The target is a RidA family protein: MRFARLWILGSFVAGTLALAQNGAAARPDVQFKNSSDISSPAGYSHAVVVNSGKIVFLSGQVGLDKHGEMVGKDDFHAQVAQVFANLRSALSAAGATPSDLVKLNYYIVGLNHDKLVAIRDVRDQMINKEHPPASTLAGVQTLFREDALIEVEAVAVIP

The starting antibody Fv, numbered sequentially along each chain: VH: EVQLVQSGAEVKKPGSSVKVSCKASGGTFSRGLYSWVRQAPGQGLEWMGGILPYFELINYAQKFQGRVTITADESTSTAYMELSSLRSEDTAVYYCAREDGYRSSGPSWGQGTLVTVSS VL: NFMLTQPHSVSESPGKTVTISCTRSSGRIDDEYVYWYQQRPGSAPTTVIYRFNKRPSGVPDRFSGSIDSSSNSASLTISGLKTEDEADYYCQSYDSSTGSLVFGGGTKLTVL

Modelled complex:
Amino acid sequence: MRFARLWILGSFVAGTLALAQNGAAARPDVQFKNSSDISSPAGYSHAVVVNSGKIVFLSGQVGLDKHGEMVGKDDFHAQVAQVFANLRSALSAAGATPSDLVKLNYYIVGLNHDKLVAIRDVRDQMINKEHPPASTLAGVQTLFREDALIEVEAVAVIP
Amino acid sequence: EVQLVQSGAEVKKPGSSVKVSCKASGGTFSRGLYSWVRQAPGQGLEWMGGILPYFELINYAQKFQGRVTITADESTSTAYMELSSLRSEDTAVYYCAREDGYRSSGPSWGQGTLVTVSS
Amino acid sequence: NFMLTQPHSVSESPGKTVTISCTRSSGRIDDEYVYWYQQRPGSAPTTVIYRFNKRPSGVPDRFSGSIDSSSNSASLTISGLKTEDEADYYCQSYDSSTGSLVFGGGTKLTVL
């Protein structure tokens, strides 16, 4: 199985990912759809249609390190960074990568514009900008730990 | 505090290539976002591209797409920028800059590497 | 794609306050972090403001960054101006559509 994947992030070249036409691990049939009848999406897709592949459900991640300690107790950006690192690790355990993401759900304690900027900054370091996942982002009163400021759950699709 | 030390000045002929190194000390190498920024004599700062090794993310400025290659070597804590098909207009000081993607205290800058392209 | 426009030069007397503007041509200035860099002649840039308004360790609190949504601009304000503040200043933001960093054209600050 090859690992030399071409990462074309942040490019507006309408580059096709080179797919192995003869490979046994054919890419799943996933379509990212936007409607012209609603506002243009920024950093997400209106809908994602999965016609084939294995569905991977990723539990919500908070900013805990591998020892169960909260990273960035008073630093929202650091918690976001740890959440996305944890999502990458959970994806890897399922044999997936961030480019396989099809849905993200964000839950934010005390949501405001500055927190949106922090989330955008970290997210854009990881997600596929040509085929962004469908996304929901909402403010909440609290999470399961009082020191958690953000939780992100996700869905991925792999061959 | 992360410190960045770049390779020394180079004199190159048109049509050749140059590879500039940026060695980071301190912090966690792979968690840094490394950018390459150049400055021609008397001109402003121009972004060329960057790499975030932790997520294997590489971005290039459209102007340099096809001529620039940015890499990182975690075993030596070193980021690299290679610019091919050099022209006289590529004469500039080349800077690396690093921001911690985890807990930032602001970007750190390397000392710069002068690359002179002359016939 | 957007541009960041800065005045070419500004000048002010020691002890006074100067403000350097950074105007974004399209899209919202407050949607992506703005950074400010100081560059003295012959030297590498150094960071004076990161992530809108934060100061690195060692940067005096007379340096501040701000955003004005109505003018779609960021500002670097230097109060209690000193002769050592004489330098070129650059703003920088991020273009999320291309994954590119965008620099302003730079502002030469003269302290008279």

All structures and binding effects here come from computation rather than measurement.

What happens if we combine VH Leu57→Gln/Ile58→Tyr with VL Asp31→Gln/Ser97→Tyr? The mutant scores below the starting design, which remains the current lead. Originally, VH Leu57 rests against target Gln125 and VL Asp31 forms a salt bridge with target Arg120, while the other two positions make little contact. Losing that charge pair may hurt, but the mutant cannot be placed reliably, and no single replacement can be blamed.

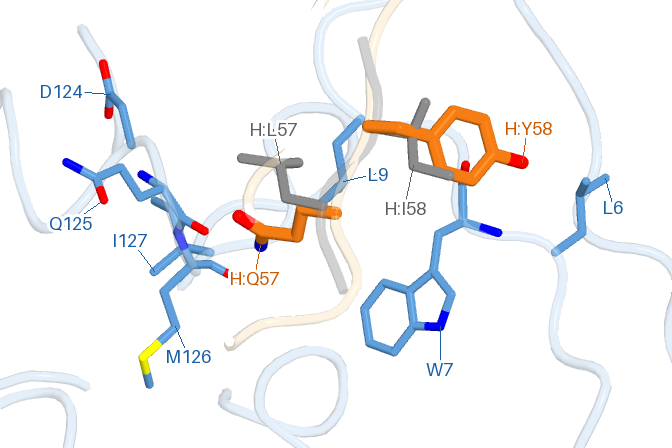
VH Leu57→Gln/Ile58→Tyr overlaid on the earlier pose near target Asp124 to Ile127, with old side chains gray, new ones orange and target residues blue. These views use one predicted model apiece and draw its polar contacts as dashes; the text goes by what most predictions agree on, which may be fewer bonds.

Can a branched side chain stand in for a ring, as in VL Tyr33→Ile? This replacement is predicted to weaken binding. The tyrosine lies against target His77, Val117 and Asp121. The mutant's pose is uncertain, but isoleucine is probably too small to span that patch.

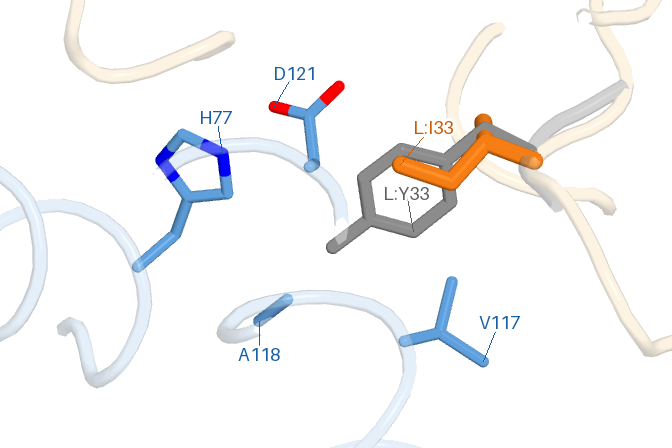
VL Tyr33→Ile overlaid on the earlier pose, with target His77, Val117, Ala118 and Asp121.

What does adding a side chain through VL Gly99→His do? It scores level with the current lead. Glycine only grazes target Lys129, whereas histidine leans on it. As the pose shifts, VH Glu56 gains a salt bridge to target Arg88 and VL Ser96 loses its backbone hydrogen bond to target Lys129, so the changes may cancel.

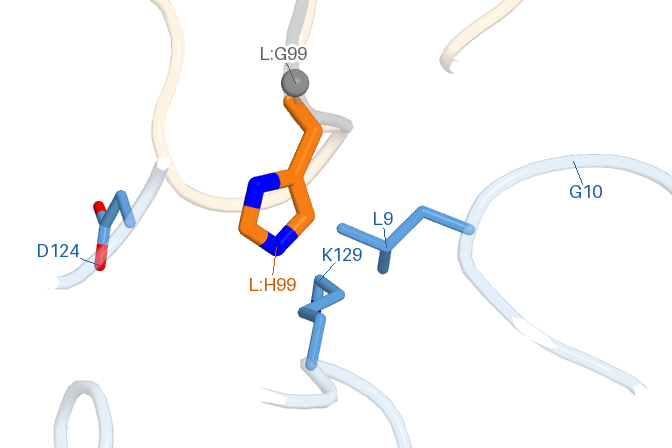
VL Gly99→His beside target Asp124 and Lys129.

How about VL Tyr94→Leu? The mutant scores below the current lead. Tyrosine sits against target Asp124, and with leucine no dependable pose emerges. A ring with a polar tip plausibly suits this charged neighbor better than a plain hydrocarbon does.

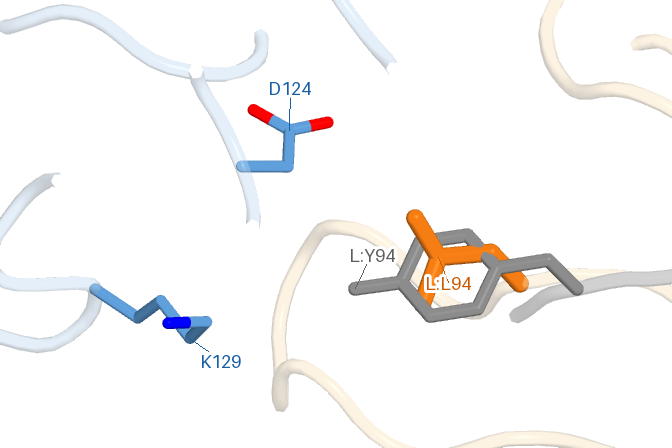
VL Tyr94→Leu with target Asp124 and Lys129.

Suppose we introduce a charge with VH Leu57→Lys: what follows? Binding is predicted to strengthen greatly, and this mutant becomes the current lead. Where leucine rested on target Gln125, lysine hydrogen-bonds to the backbone of target Asp124 and Ile127. Carbonyls exposed near a helix end are natural partners for an amine, which may explain the gain. The shifted pose also brings VH Leu33 onto target Gln125 and pairs VH Glu56 with target Arg88.

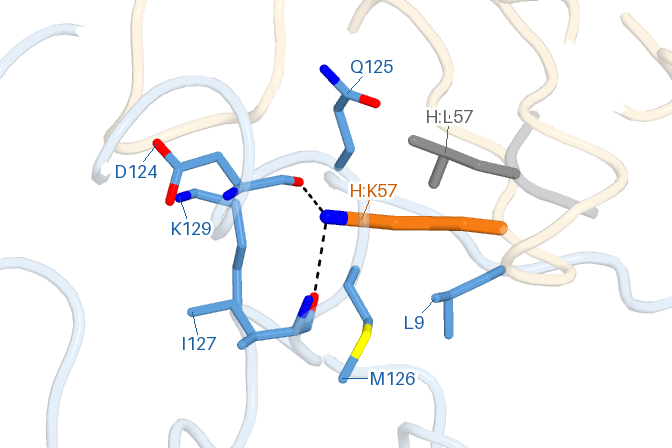
VH Leu57→Lys with target Asp124, Gln125 and Ile127.

What would you expect from VH Lys57→Gln/Tyr102→Thr/Arg103→Tyr together with VL Arg51→Tyr? The combination scores far below the current lead. It removes the lysine's amine, the VH Tyr102 ring covering target Ala78, Ala81 and Gln82, and the salt bridges from VH Arg103 to target Asp121 and VL Arg51 to target Asp75. Any of these losses could matter, and there is no trustworthy pose to show what replaces them.

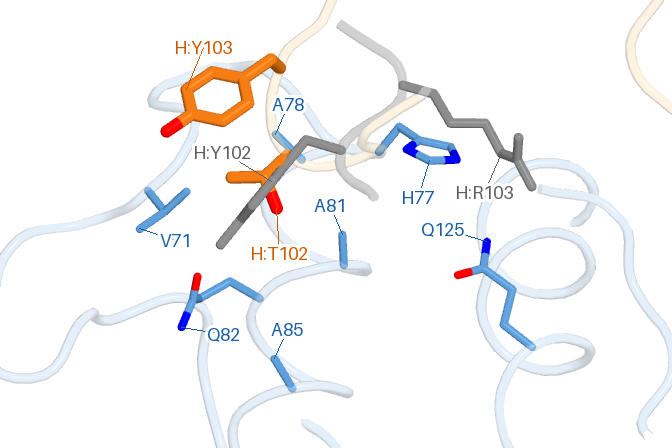
VH Tyr102→Thr/Arg103→Tyr with target His77, Ala78, Ala81 and Gln82.

What if only a hydroxyl goes, in VH Tyr102→Phe? This mutant scores above the current lead and takes its place, keeping VH Lys57. The hydrogen bond to target Gln82 disappears, but the ring still covers target Ala78, Ala81 and Gln82, and the backbone still bonds to target His77. This alanine-rich helix face seems to prefer the less polar ring, though the pose also moves.

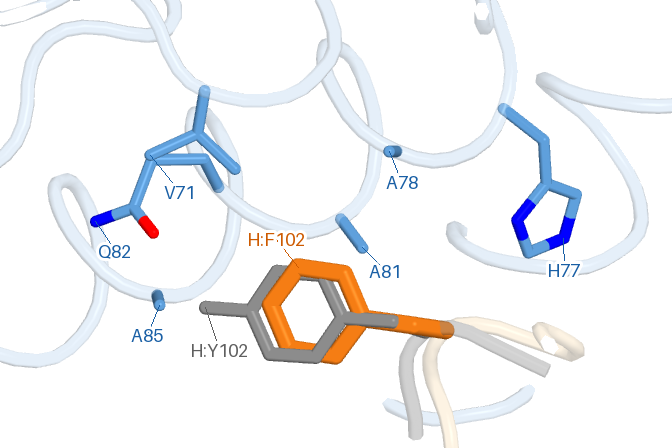
VH Tyr102→Phe with target His77, Ala78, Ala81 and Gln82.

How does VH Tyr54→Ile fare? It is predicted to weaken binding sharply. Isoleucine keeps the contact with target Ala85 and the backbone hydrogen bond to target Arg88, but no longer lies against that arginine. The loss may reflect how well flat rings pack with arginine, although VH Leu33 and Gly101 also let go of target Gln125.

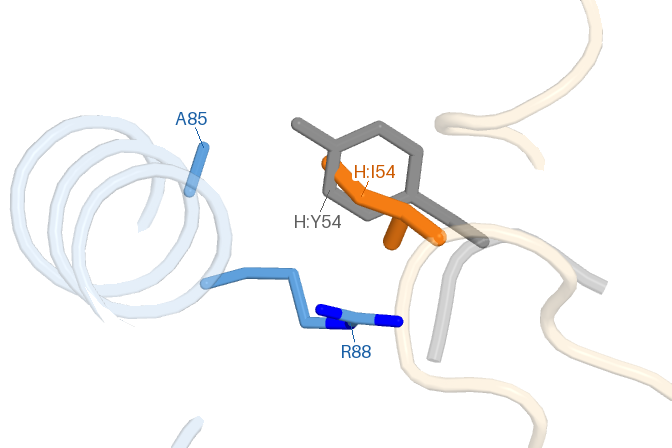
VH Tyr54→Ile with target Ala85 and Arg88.

And what comes of adding a ring with VH Gly101→Tyr? The mutant scores below the current lead. Glycine offers just a backbone hydrogen bond to target Gln125, while tyrosine nestles among target His77, Asp121, Val122 and Gln125 and hydrogen-bonds to the aspartate. However, the pose shifts and VH Lys57 loses its bonds to the target backbone, a cost that may outweigh the new contacts.

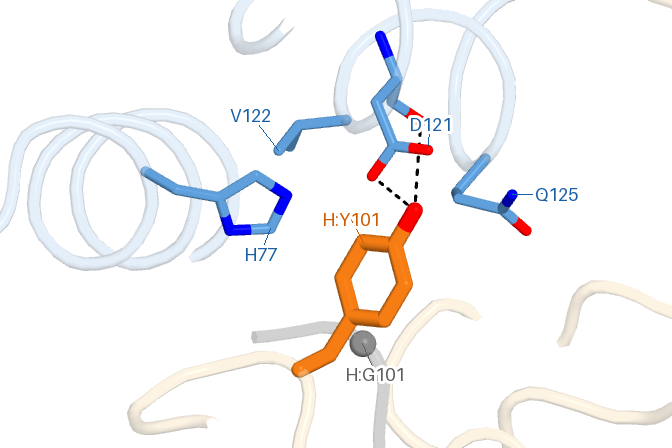
VH Gly101→Tyr with target His77, Asp121, Val122 and Gln125.

What about removing a side chain through VH Leu52→Gly? Predicted binding hardly changes. The leucine's contact with target Gln125 vanishes, and VH Phe102 slides from target Ala78 toward Ala85. Backbone hydrogen bonds are lost too, so the contacts do not readily explain this tolerance.

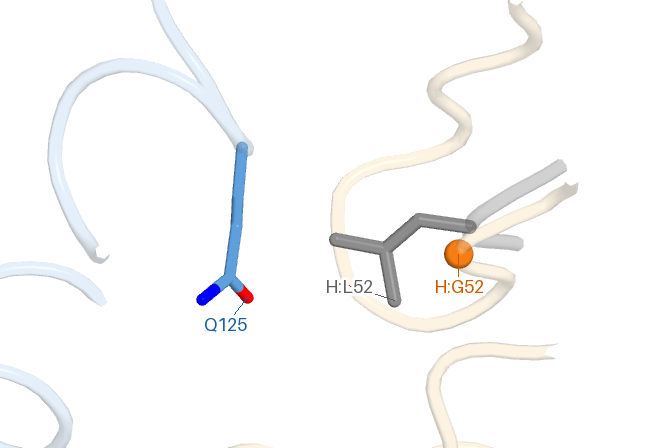
VH Leu52→Gly beside target Gln125.

Where does the shorter, neutral VH Lys57→Thr land? It scores below the current lead. Threonine touches target Gln125 and bonds to its backbone, in place of lysine's bonds to target Asp124 and Ile127. The accompanying shift costs VH Gly101 and Phe102 their backbone hydrogen bonds, which may add to the penalty.

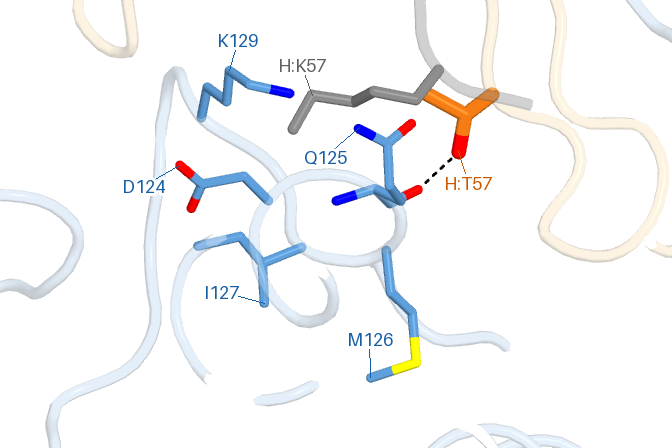
VH Lys57→Thr with target Asp124, Gln125 and Ile127.

Does the extra bulk of VL Ser96→Phe matter? The mutant scores about even with the current lead. The backbone hydrogen bond to target Lys129 survives, and the ring adds contact with target Gly43 and Asp124. Presumably those residues offer little nonpolar surface to bury.

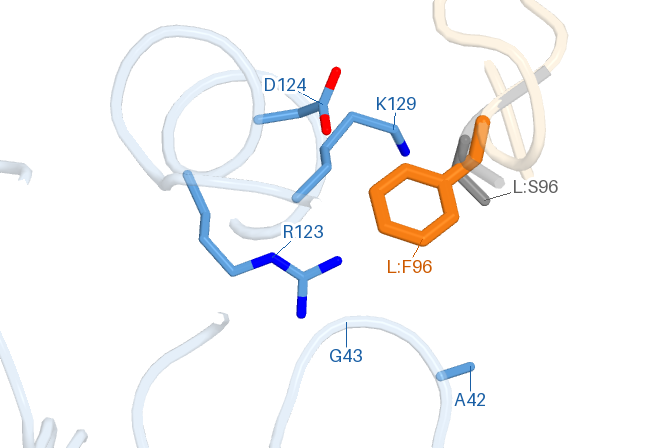
VL Ser96→Phe with target Gly43, Asp124 and Lys129.

What follows from dropping a charge with VL Asp30→Ser? Binding is predicted to stay much the same. Serine gives up the aspartate's packing against target His113 but retains the backbone hydrogen bond to it, suggesting that the side chain contributes little.

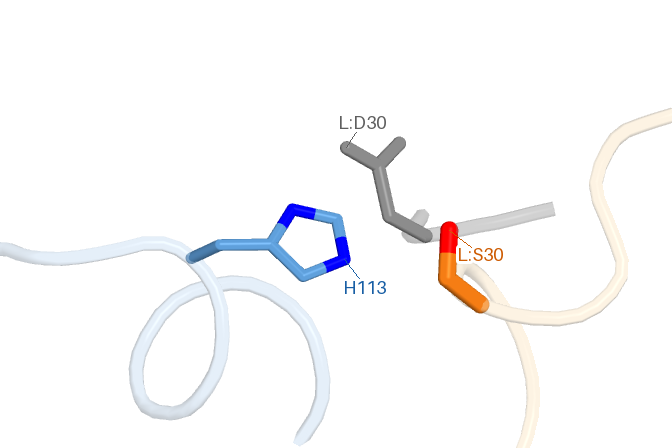
VL Asp30→Ser beside target His113.

And from adding one with VH Leu33→Asp? This replacement is predicted to weaken binding. Leucine touches target Gln125, whereas aspartate finds no lasting partner, and the altered pose takes VH Tyr54 off target Ala85 and Arg88. A carboxylate is costly to shield from water and may fit poorly here.

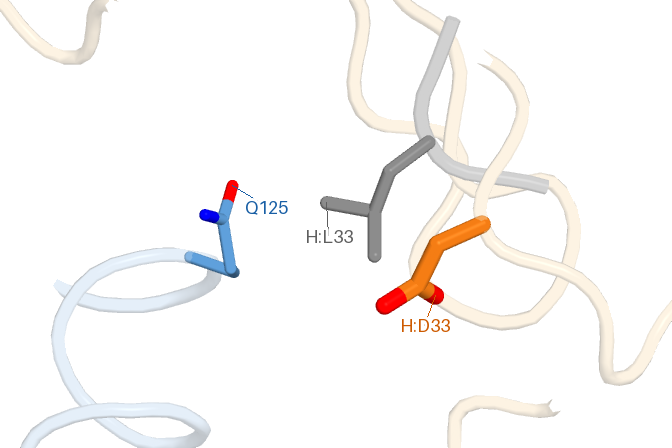
VH Leu33→Asp beside target Gln125.

How do VH Leu52→Phe/Tyr54→Ile/Lys57→Thr/Gly101→Tyr behave together? The mutant scores far above the current lead and replaces it. In VH, Phe52 takes over leucine's contact with target Gln125, and Ile54 keeps target Ala85 but leaves Arg88, which now pairs with VH Glu56. VH Thr57 bonds to the target backbone at Gln125 instead of Asp124 and Ile127, while VH Tyr101 fills space that glycine left among target His77, Asp121, Val122 and Gln125.

Three of these replacements score lower alone, and the fourth is untested alone, so none can take the credit. One possibility is that the pose accommodating VH Tyr101 suits threonine at VH position 57 better than lysine.

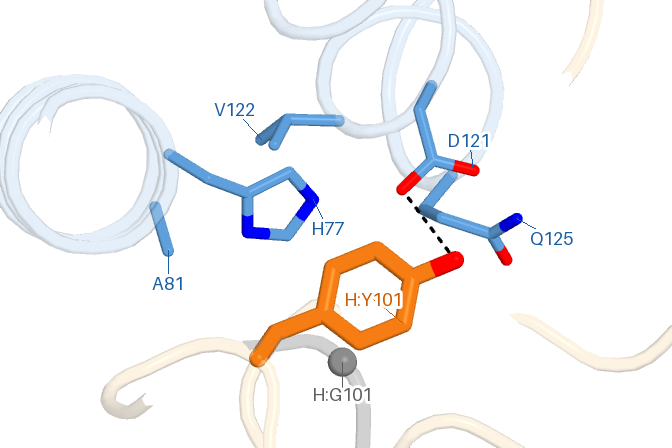
VH Gly101→Tyr with target His77, Ala81, Asp121, Val122 and Gln125.

What does the longer reach of VH Asn59→Arg bring? It scores on a par with the current lead, which stays. Asparagine only brushes target Lys129, while arginine hydrogen-bonds to target Gln125, and VL Tyr94 gains a bond to target Asp124. Such bonds may merely replace ones made with water.

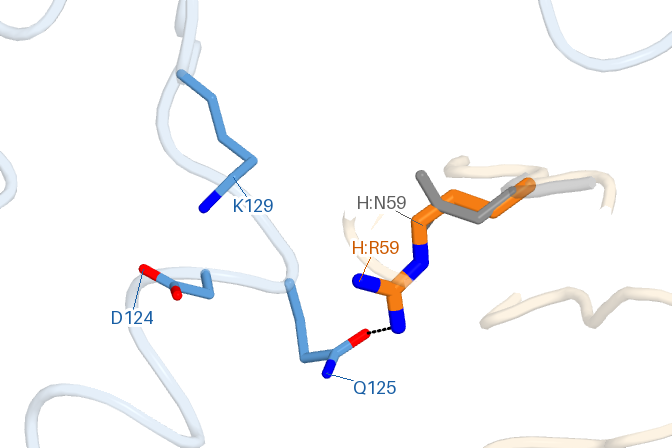
VH Asn59→Arg with target Asp124, Gln125 and Lys129.

The best design overall carries VH Leu52→Phe/Tyr54→Ile/Leu57→Thr/Gly101→Tyr/Tyr102→Phe with VL unchanged, has a confidently modelled interface, and scores far above the start: VH: EVQLVQSGAEVKKPGSSVKVSCKASGGTFSRGLYSWVRQAPGQGLEWMGGIFPIFETINYAQKFQGRVTITADESTSTAYMELSSLRSEDTAVYYCAREDYFRSSGPSWGQGTLVTVSS VL: NFMLTQPHSVSESPGKTVTISCTRSSGRIDDEYVYWYQQRPGSAPTTVIYRFNKRPSGVPDRFSGSIDSSSNSASLTISGLKTEDEADYYCQSYDSSTGSLVFGGGTKLTVL

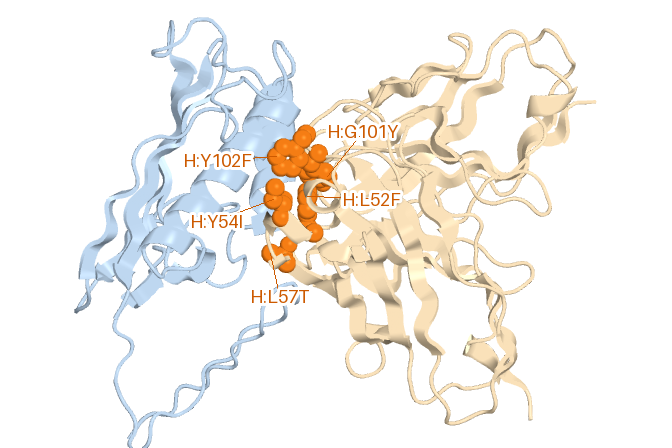
The whole final complex, with the target pale blue, the binder pale orange and side chains that differ from the start as orange spheres.

So what does this target want from a binder? The predictions favor aromatic cover for its helices: VH Phe102 over target Ala81 and Ala85, VH Phe55 against target Phe84 and Met126, VL Tyr33 across target His77 and Val117, and VL Tyr94 beside target Asp124. They also favor a side chain at VH position 57 that can hydrogen-bond to the target backbone around Gln125. Lysine serves when VH position 101 is glycine, while threonine belongs with VH Phe52, Ile54 and Tyr101 as a set. The best model also pairs VH Glu56 and VL Asp31 with target Arg88 and Arg120, respectively.

The predictions argue against trading those VL tyrosines for aliphatic residues, placing aspartate at VH position 33, or removing salt bridges amid several other changes. Extra contacts from VL positions 96 and 99 or VH position 59 bring little computed benefit. What scores highest is a group of side chains that fit the same pose together.